# Designing a Nanobody Against the UPF0102 Protein H6739_17120

The target is the bacterial UPF0102 protein H6739_17120, or one domain of it: MPSARRRAAYRAGLDAEERVAEHLEAAGWRIIARRWRGGRGELDLIARDGSRLRFVEVKLRQPGDPVGLECVSGHKLRRLRSAAEAFLMGYDGPLREACLMVALVEPGPDGVAIHLLDDPD

The starting binder was a 122-residue nanobody: DVQLVESGGGSVQAGGSLRLSCAASGRTDSILFMAWFRQAPGKEREFVVAIRRSDGETSYADSVKGRFTISVDNAKDTVYLQMNSLKPEDTAVYYCAALVYHPRSNRMRLYWGLGTQVTVSS

This is the structural model for those sequences.
């Protein structure tokens, strides 16, 4: 049985995912999949805007920790890419480009702050 | 960028076979998978088959399973589509596509060939 601490961490991750989904939807993206599994990996969110896709990993940060791209290891990035490949091999919607990205969620007293990393657009 | 050149299209009687080729050139070392799509007159472009470059895993549309086989020659950056037991409903322009990963921007882009016509007569 998972401990109470492990269950609370799982719930916090689900809340963070929902806040990121809301953030993306407010920016005009449509969420087309959640917690999608394939290619020996899992994608937290998949969002679409026309012919563009975003494959989003949601990462919960503690307040005061340094911001940085080191929050995702090279091994994790390879697993995320493999899952994105698997999704795209079965995808027949419009596609010009897709992007892997990380959404950092920082909880605080007034809600959450969301920082999108590796979105050059 | 990646350039894709298809060949091998043509006309054949129902029940016959054709073999399509697609040669990739340019920055081919970042290709994640190669695929074939087709577009029949008056219809939307549809997925036919894909092959993942890293391990050779394939994905086929149900309408072509057991009749079509994709293979790859990684040394030549070329993918082949062997089409057997062809039916009039396989008549379409066949397009080669490649999904390319750009690690600096974390982007994946889909590149297309110009297409090759396949016509299957009854």
């Amino acid at each position: 049985m998972p401990s109470a601490r492990r269950r609370a961490a799982y719930r916090a991750g689900l809340d963070a995912e929902e806040r990121v989904a809301e953030h993306l939807e407010a920016a005009g993206w449509r969420i087309i999949a959640r917690r999608w599994r394939g290619g020996r990996g899992e994608l937290d969110l998949i969002a679409r805007d026309g012919s563009r896709l975003r494959f989003v990993e949601v990462k919960l940060r503690q307040p005061g920790d340094p911001v940085g791209l080191e929050c995702v290891s090279g091994h994790k990035l390879r697993r995320l890419r493999s899952a994105a490949e698997a999704f795209l091999m079965g995808y027949d919607g419009p596609l010009r480009e897709a992007c892997l990205m990380v959404a950092l969620v920082e909880p605080g007293p007034d809600g959450v702050a969301i920082h999108l990393l590796d979105d050059p657009d | 960028d990646v350039q894709l050149v298809e060949s091998g299209g043509g006309s054949v009687q129902a029940g016959g076979s054709l073999r399509l080729s697609c040669a990739a050139s340019g920055r081919t070392d970042s290709i994640l998978f190669m695929a074939w799509f087709r577009q029949a007159p008056g219809k939307e472009r549809e997925f036919v088959v894909a092959i993942r470059r890293s391990d050779g895993e394939t994905s086929y549309a149900d309408s072509v399973k057991g009749r079509f086989t994709i293979s790859v020659d990684n040394a030549k950056d070329t993918v082949y589509l062997q089409m057997n037991s062809l039916k009039p409903e396989d008549t379409a322009v066949y397009y080669c596509a490649a999904l390319v990963y750009h690690p600096r921007s974390n982007r994946m882009r889909l590149y297309w060939g110009l297409g090759t016509q396949v016509t299957v007569s009854s």

The site combined a helical face of the target (Arg81, Ala84, Glu85, Leu88, Met89), a strand (Glu97 to Leu100) and the loop between them. The binder's CDR1 and CDR2 met the helix, while CDR3 reached the helix and paired with the strand through backbone hydrogen bonds. Residues are numbered sequentially along each chain, not by an antibody scheme.

Every structure and binding outcome described here was computed, not measured. Each step swapped binder residues in the parent sequence, the best design up to that point, and was compared with it.

## Step 1: M108F

The binder's Met108, in CDR3, lay against target Phe55, Ala84, Ala98 and Leu100. With phenylalanine there, predicted affinity increased, and the variant became the parent sequence. The ring kept those contacts and the backbone bond to Ala98, and added target Leu88, probably filling the hydrophobic space between helix and strand more completely.

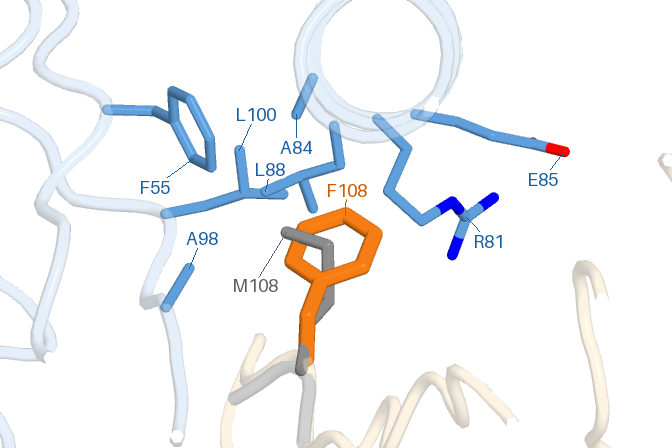
M108F beside target Phe55, Ala84, Leu88, Ala98 and Leu100, with the old side chain gray, the new one orange and target residues blue. In every panel, a dashed line is a polar contact in that particular model; only those that persist from model to model count as bonds in the text.

## Step 2: I51P, L99I, R107D

In the binder, Ile51 grazed target Met89, Leu99 contacted target Leu88, and Arg107 formed a salt bridge with target Glu97. Predicted affinity decreased sharply, and no reliable complex emerged. Aspartate might repel Glu97 and proline might distort the binder's strand, but the swaps could not be separated.

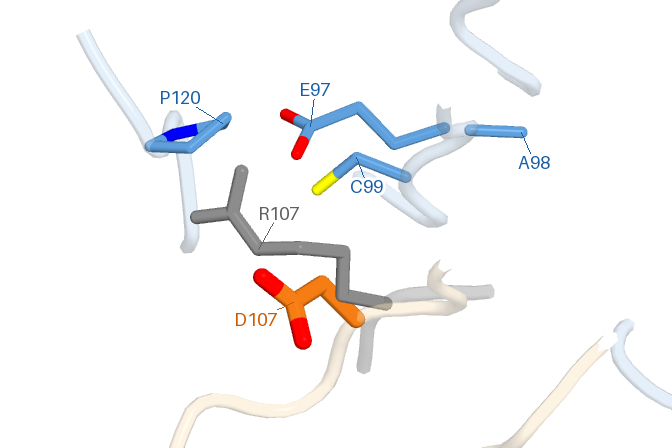
R107D laid onto the parent's pose, near target Glu97 and Pro120.

## Step 3: L32F

The binder's Leu32, in CDR1, rested on target Glu85. This swap decreased predicted affinity. Phenylalanine touched the same residue, so the contacts offered little explanation, though a large nonpolar ring may be a poor neighbor for a carboxylate.

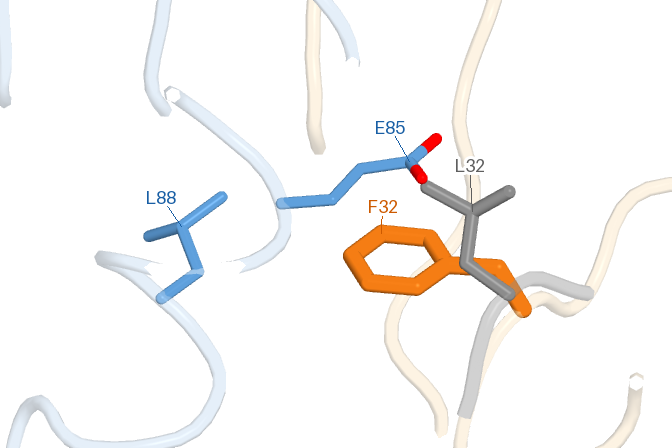
L32F near target Glu85 and Leu88.

## Step 4: L32S, M34F, Y101F

Binder Leu32 touched target Glu85, Met34 had no steady target contact, and Tyr101 lay against target Arg81. Together the swaps increased predicted affinity, and all were carried forward. Ser32 hydrogen-bonded to Glu85, Phe101 added target Leu100, and Phe34 stayed off the interface. A polar partner for the glutamate plausibly helped, although no swap could be credited alone.

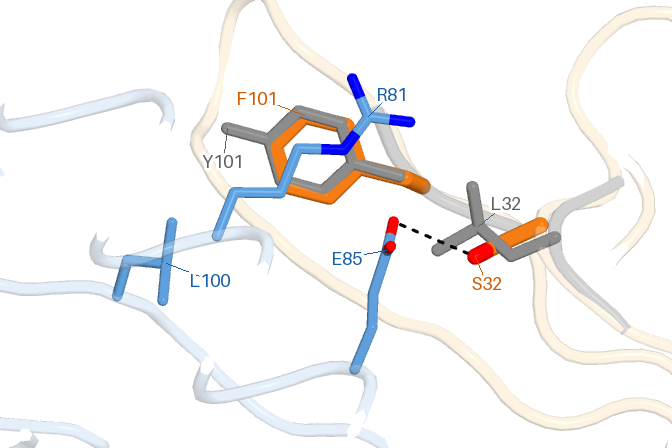
Y101F and L32S with target Arg81, Glu85 and Leu100.

## Step 5: F101V, R109K

The binder's Phe101 covered target Arg81 and Leu100, while Arg109 only brushed target Arg96 and Glu97. The result was a decrease in predicted affinity. Lys109 remained peripheral, but Val101 lost Leu100 and scarcely reached Arg81, suggesting it was too short to replace the ring.

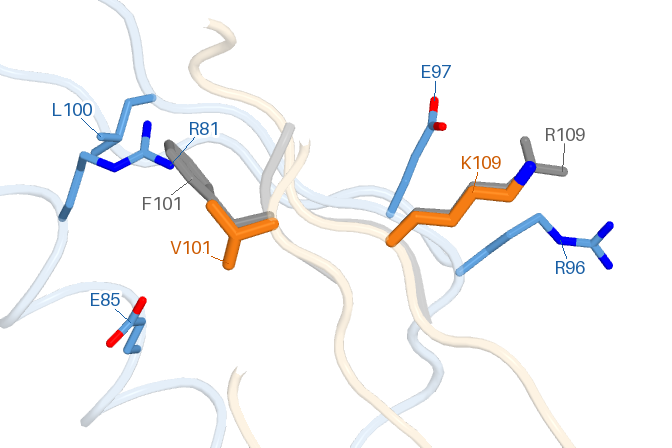
F101V and R109K with target Arg81, Arg96, Glu97 and Leu100.

## Step 6: F33K, I51Y, F108L

Binder Phe33 sat on target Leu88 and Met89, Ile51 skimmed Met89, and Phe108 lay between the target's helix and strand. A large decrease in predicted affinity followed, with no dependable binding mode. Removing both rings and putting a charge on a hydrophobic patch was a plausible cause.

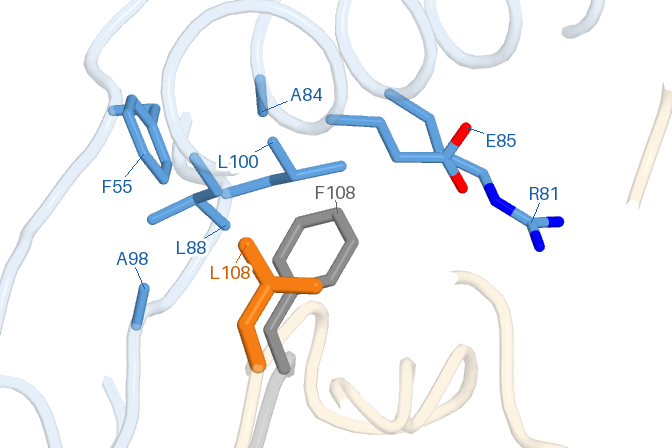
F108L laid onto the parent's pose, among target Ala84, Leu88, Ala98 and Leu100.

## Step 7: R52K, F108L

The binder's Arg52 leaned on target Met89, and Phe108 contacted target Ala84, Glu85, Leu88, Ala98 and Leu100. Predicted affinity decreased steeply. Lys52 hardly reached Met89, Leu108 touched target Arg81 and Leu100 instead, and the backbone bonds to target Ala98 and Arg96 disappeared. CDR3 had apparently slipped from its place along the strand.

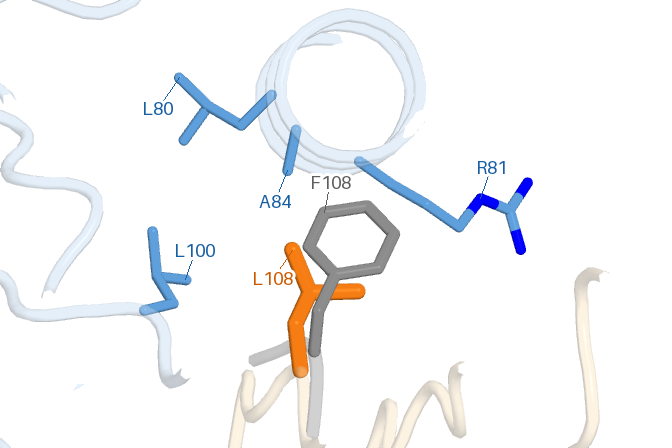
F108L with the old binder laid onto the new pose, near target Leu80, Arg81, Ala84 and Leu100.

## Step 8: F33L, S59W

Binder Phe33 touched target Leu88 and Met89, and Ser59 in CDR2 also met Met89. The pair greatly decreased predicted affinity. Trp59 still touched Met89, but Leu33 traded Leu88 for target Glu85, and binder Ser32 lost its hydrogen bond. Poorer coverage of the helix, or crowding by tryptophan, could have been responsible.

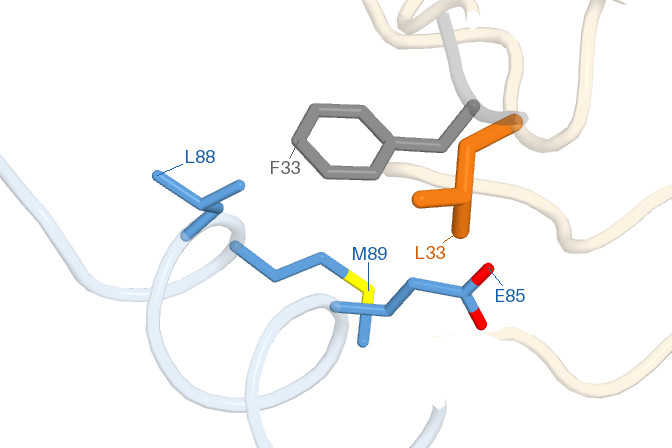
F33L beside target Glu85, Leu88 and Met89.

## Step 9: F101Y

The binder's Phe101 lay across target Arg81 and Leu100. Restoring tyrosine left predicted affinity essentially unchanged, and the parent sequence was kept. Tyr101 made the same contacts, so the hydroxyl seemed unimportant, and the gain in step 4 probably came from position 32 or 34.

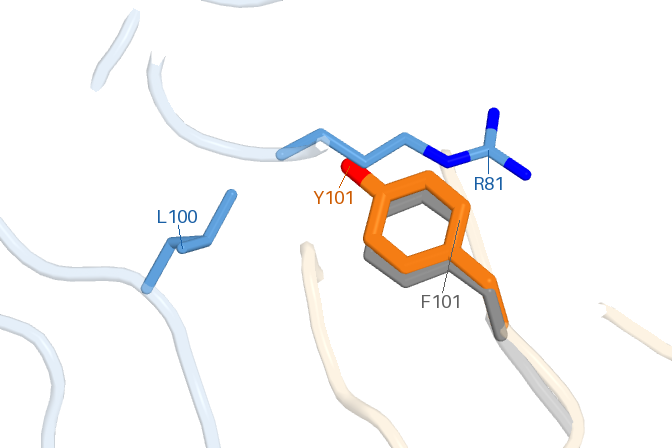
F101Y with target Arg81 and Leu100.

## Step 10: R107D, F108M

Binder Arg107 now rested on target Cys99 and Pro120, and Phe108 bridged the target's helix and strand. Predicted affinity decreased markedly. The pose shifted, Asp107 lost those contacts, and the backbone bonds to target Ala98 and Leu100 broke. Methionine had supported this pairing in the starting design, which cast suspicion on placing aspartate near the target's acidic Glu97.

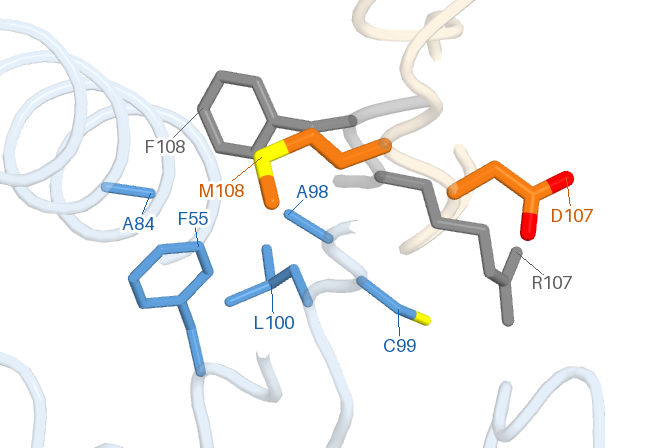
F108M and R107D with the old binder laid onto the new pose, near target Phe55, Ala98, Cys99 and Leu100.

## Step 11: L99I, F101I

The binder's Leu99 contacted target Leu88, and Phe101 contacted target Arg81 and Leu100. With isoleucine at both positions, the decrease in predicted affinity was large. Ile99 barely reached Leu88, Ile101 moved to target Glu85, and binder positions 32, 33 and 52 lost helix contacts. Side chains that branch close to the backbone may have fitted this surface poorly.

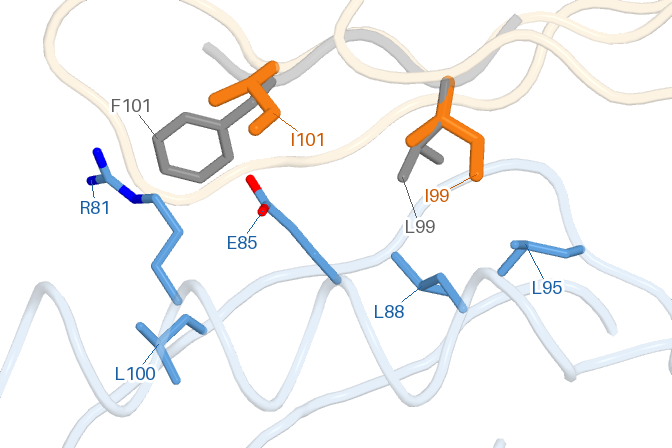
F101I and L99I with target Arg81, Glu85, Leu88 and Leu100.

## Step 12: S32L, F101W, P103E

Binder Ser32 hydrogen-bonded to target Glu85, Phe101 touched target Arg81 and Leu100, and Pro103 had no steady partner. This combination decreased predicted affinity. Leu32 could not form the hydrogen bond, Trp101 kept only Arg81, and Glu103 stayed clear of the target. Binder Asn106 and Phe108 also stopped packing against Leu100, so several losses may have added up.

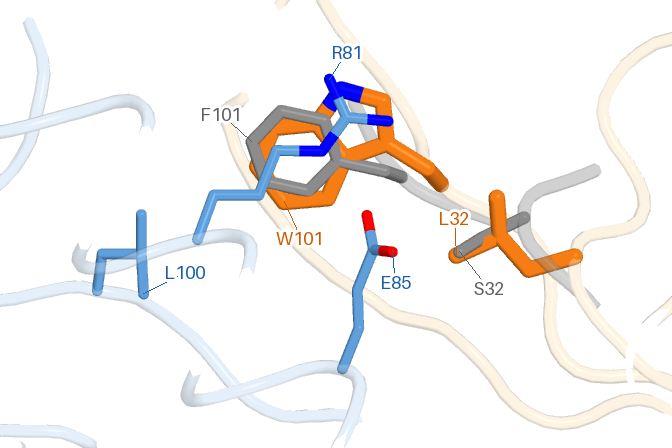
F101W and S32L with target Arg81, Glu85 and Leu100.

## Step 13: F108L, R109Q

The binder's Phe108 nestled against target Ala84, Leu88 and Ala98, while Arg109 skirted target Arg96 and Glu97. Predicted affinity decreased drastically, and the binder could not be placed with confidence. Since Arg109 touched so little, losing the ring was the likelier cause.

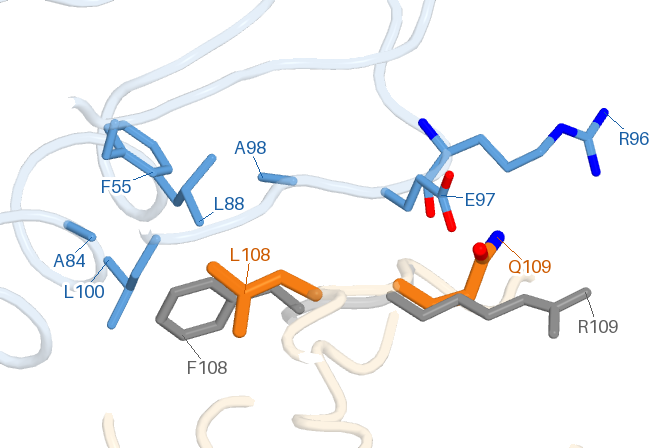
F108L and R109Q laid onto the parent's pose, near target Leu88, Arg96, Glu97 and Ala98.

## Step 14: F108Y

Binder Phe108 touched target Ala84, Glu85, Leu88, Ala98 and Leu100. Predicted affinity held about level with tyrosine, so the parent sequence stayed. Tyr108 kept the backbone bond to Ala98 and gained a hydrogen bond to Glu85, which perhaps offset its lost contacts with Ala84 and Leu100.

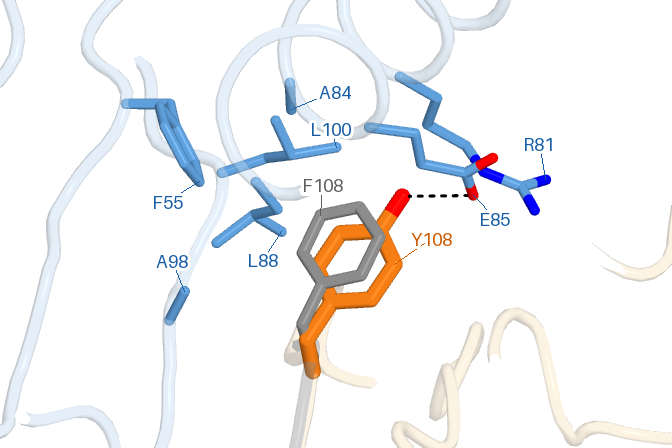
F108Y among target Ala84, Glu85, Leu88, Ala98 and Leu100.

## Step 15: L99K

The binder's Leu99 sat against target Leu88. This single swap caused a large decrease in predicted affinity and left no credible complex. Burying a charged amine against a nonpolar surface was probably too costly.

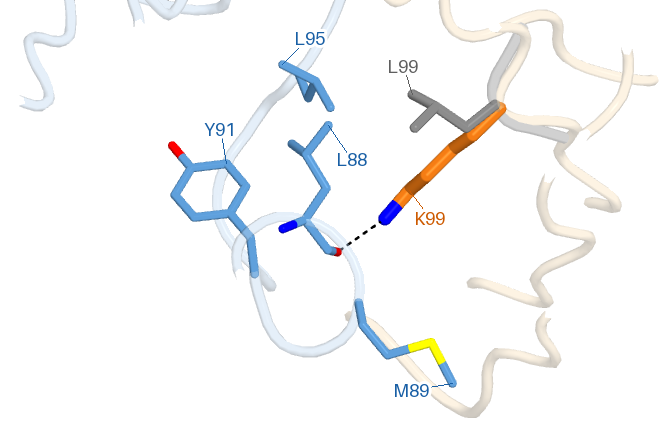
L99K near target Leu88, Met89, Tyr91 and Leu95.

## Step 16: T58L

Binder Thr58, in CDR2, only grazed target Met89. There was little change in predicted affinity, and the swap was not kept. Leu58 made no steady target contact, consistent with a position at the rim of the interface.

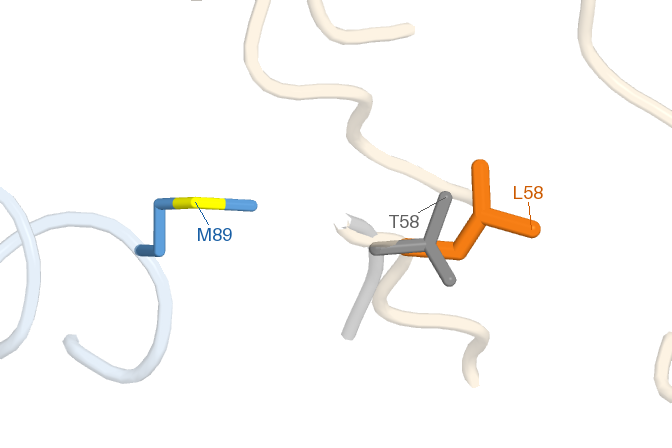
T58L near target Met89.

## Step 17: F108L, R109Y

The binder's Phe108 filled the space beside target Leu88 and Ala98, and Arg109 lightly touched target Arg96 and Glu97. Predicted affinity decreased severely, with no trustworthy pose. Every variant carrying Leu108 had fared this badly whatever accompanied it, which implicated the leucine, although it was never tested alone.

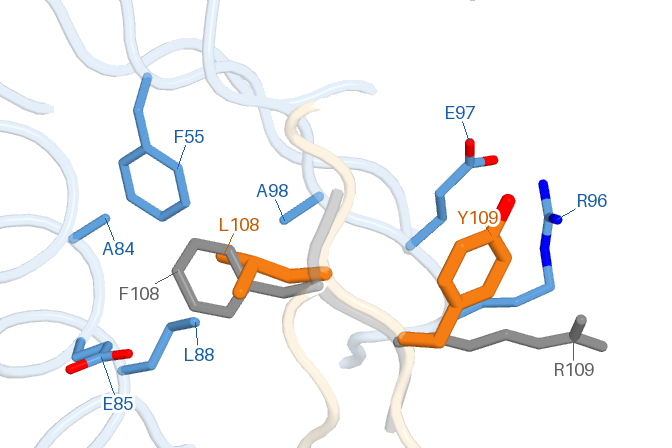
F108L and R109Y near target Leu88, Arg96, Glu97 and Ala98.

## Step 18: R53L, L110A

Binder Arg53 had no steady target contact, while Leu110 touched target Leu95 and formed a backbone bond with target Arg96. Predicted affinity increased, and both swaps were kept. Leu53 remained off the interface. Ala110 retained its contacts and also packed against Arg96, binder Trp112 gained a hydrogen bond to the backbone of Leu95, and binder Arg107 regained its salt bridge to target Glu97. The smaller side chain may have let CDR3 settle closer, but neither swap was isolated.

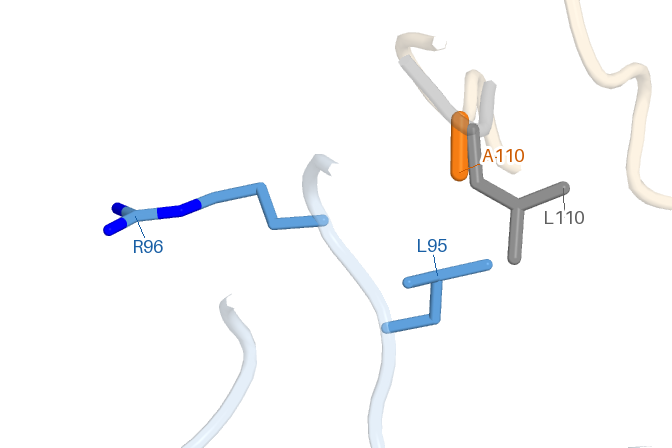
L110A beside target Leu95 and Arg96.

## The resulting design

The best design came from step 18 and carried L32S, M34F, R53L, Y101F, M108F and L110A. Its interface was modelled confidently, and its predicted affinity was far above that of the start.

Its sequence was: DVQLVESGGGSVQAGGSLRLSCAASGRTDSISFFAWFRQAPGKEREFVVAIRLSDGETSYADSVKGRFTISVDNAKDTVYLQMNSLKPEDTAVYYCAALVFHPRSNRFRAYWGLGTQVTVSS

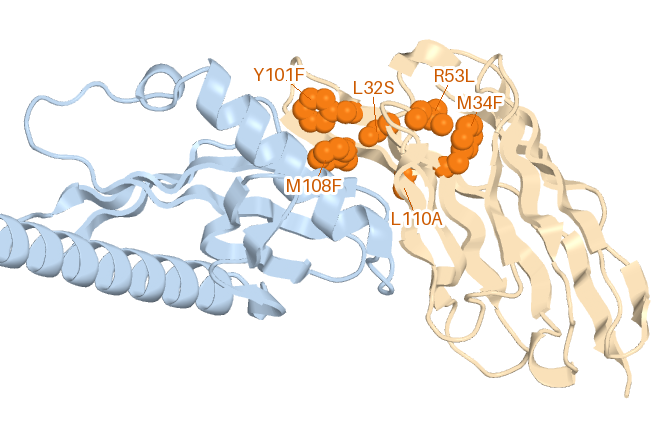
The final complex, with the target pale blue, the binder pale orange and side chains that differ from the start as orange spheres.

## What this target wants from a binder

The predictions favored a CDR3 paired with the target's strand, through backbone bonds from binder positions 106, 108 and 110 to target Leu100, Ala98 and Arg96. Phenylalanine or tyrosine suited binder position 108, between helix and strand, and position 101, against target Arg81. The best design also had Arg107 facing target Glu97 and a small residue at 110.

On the helix, the predictions favored nonpolar cover for target Leu88 and Met89, supplied by binder Phe33 and Leu99 with Arg52 alongside, and a small hydrogen-bond donor at position 32 for target Glu85.

The clearest things to avoid were lysine at binder position 99 and, less severely, phenylalanine at 32. Leucine at 108, aspartate at 107, valine or isoleucine at 101, and replacing Phe33 also went with lower predicted affinity, though only in combination with other swaps.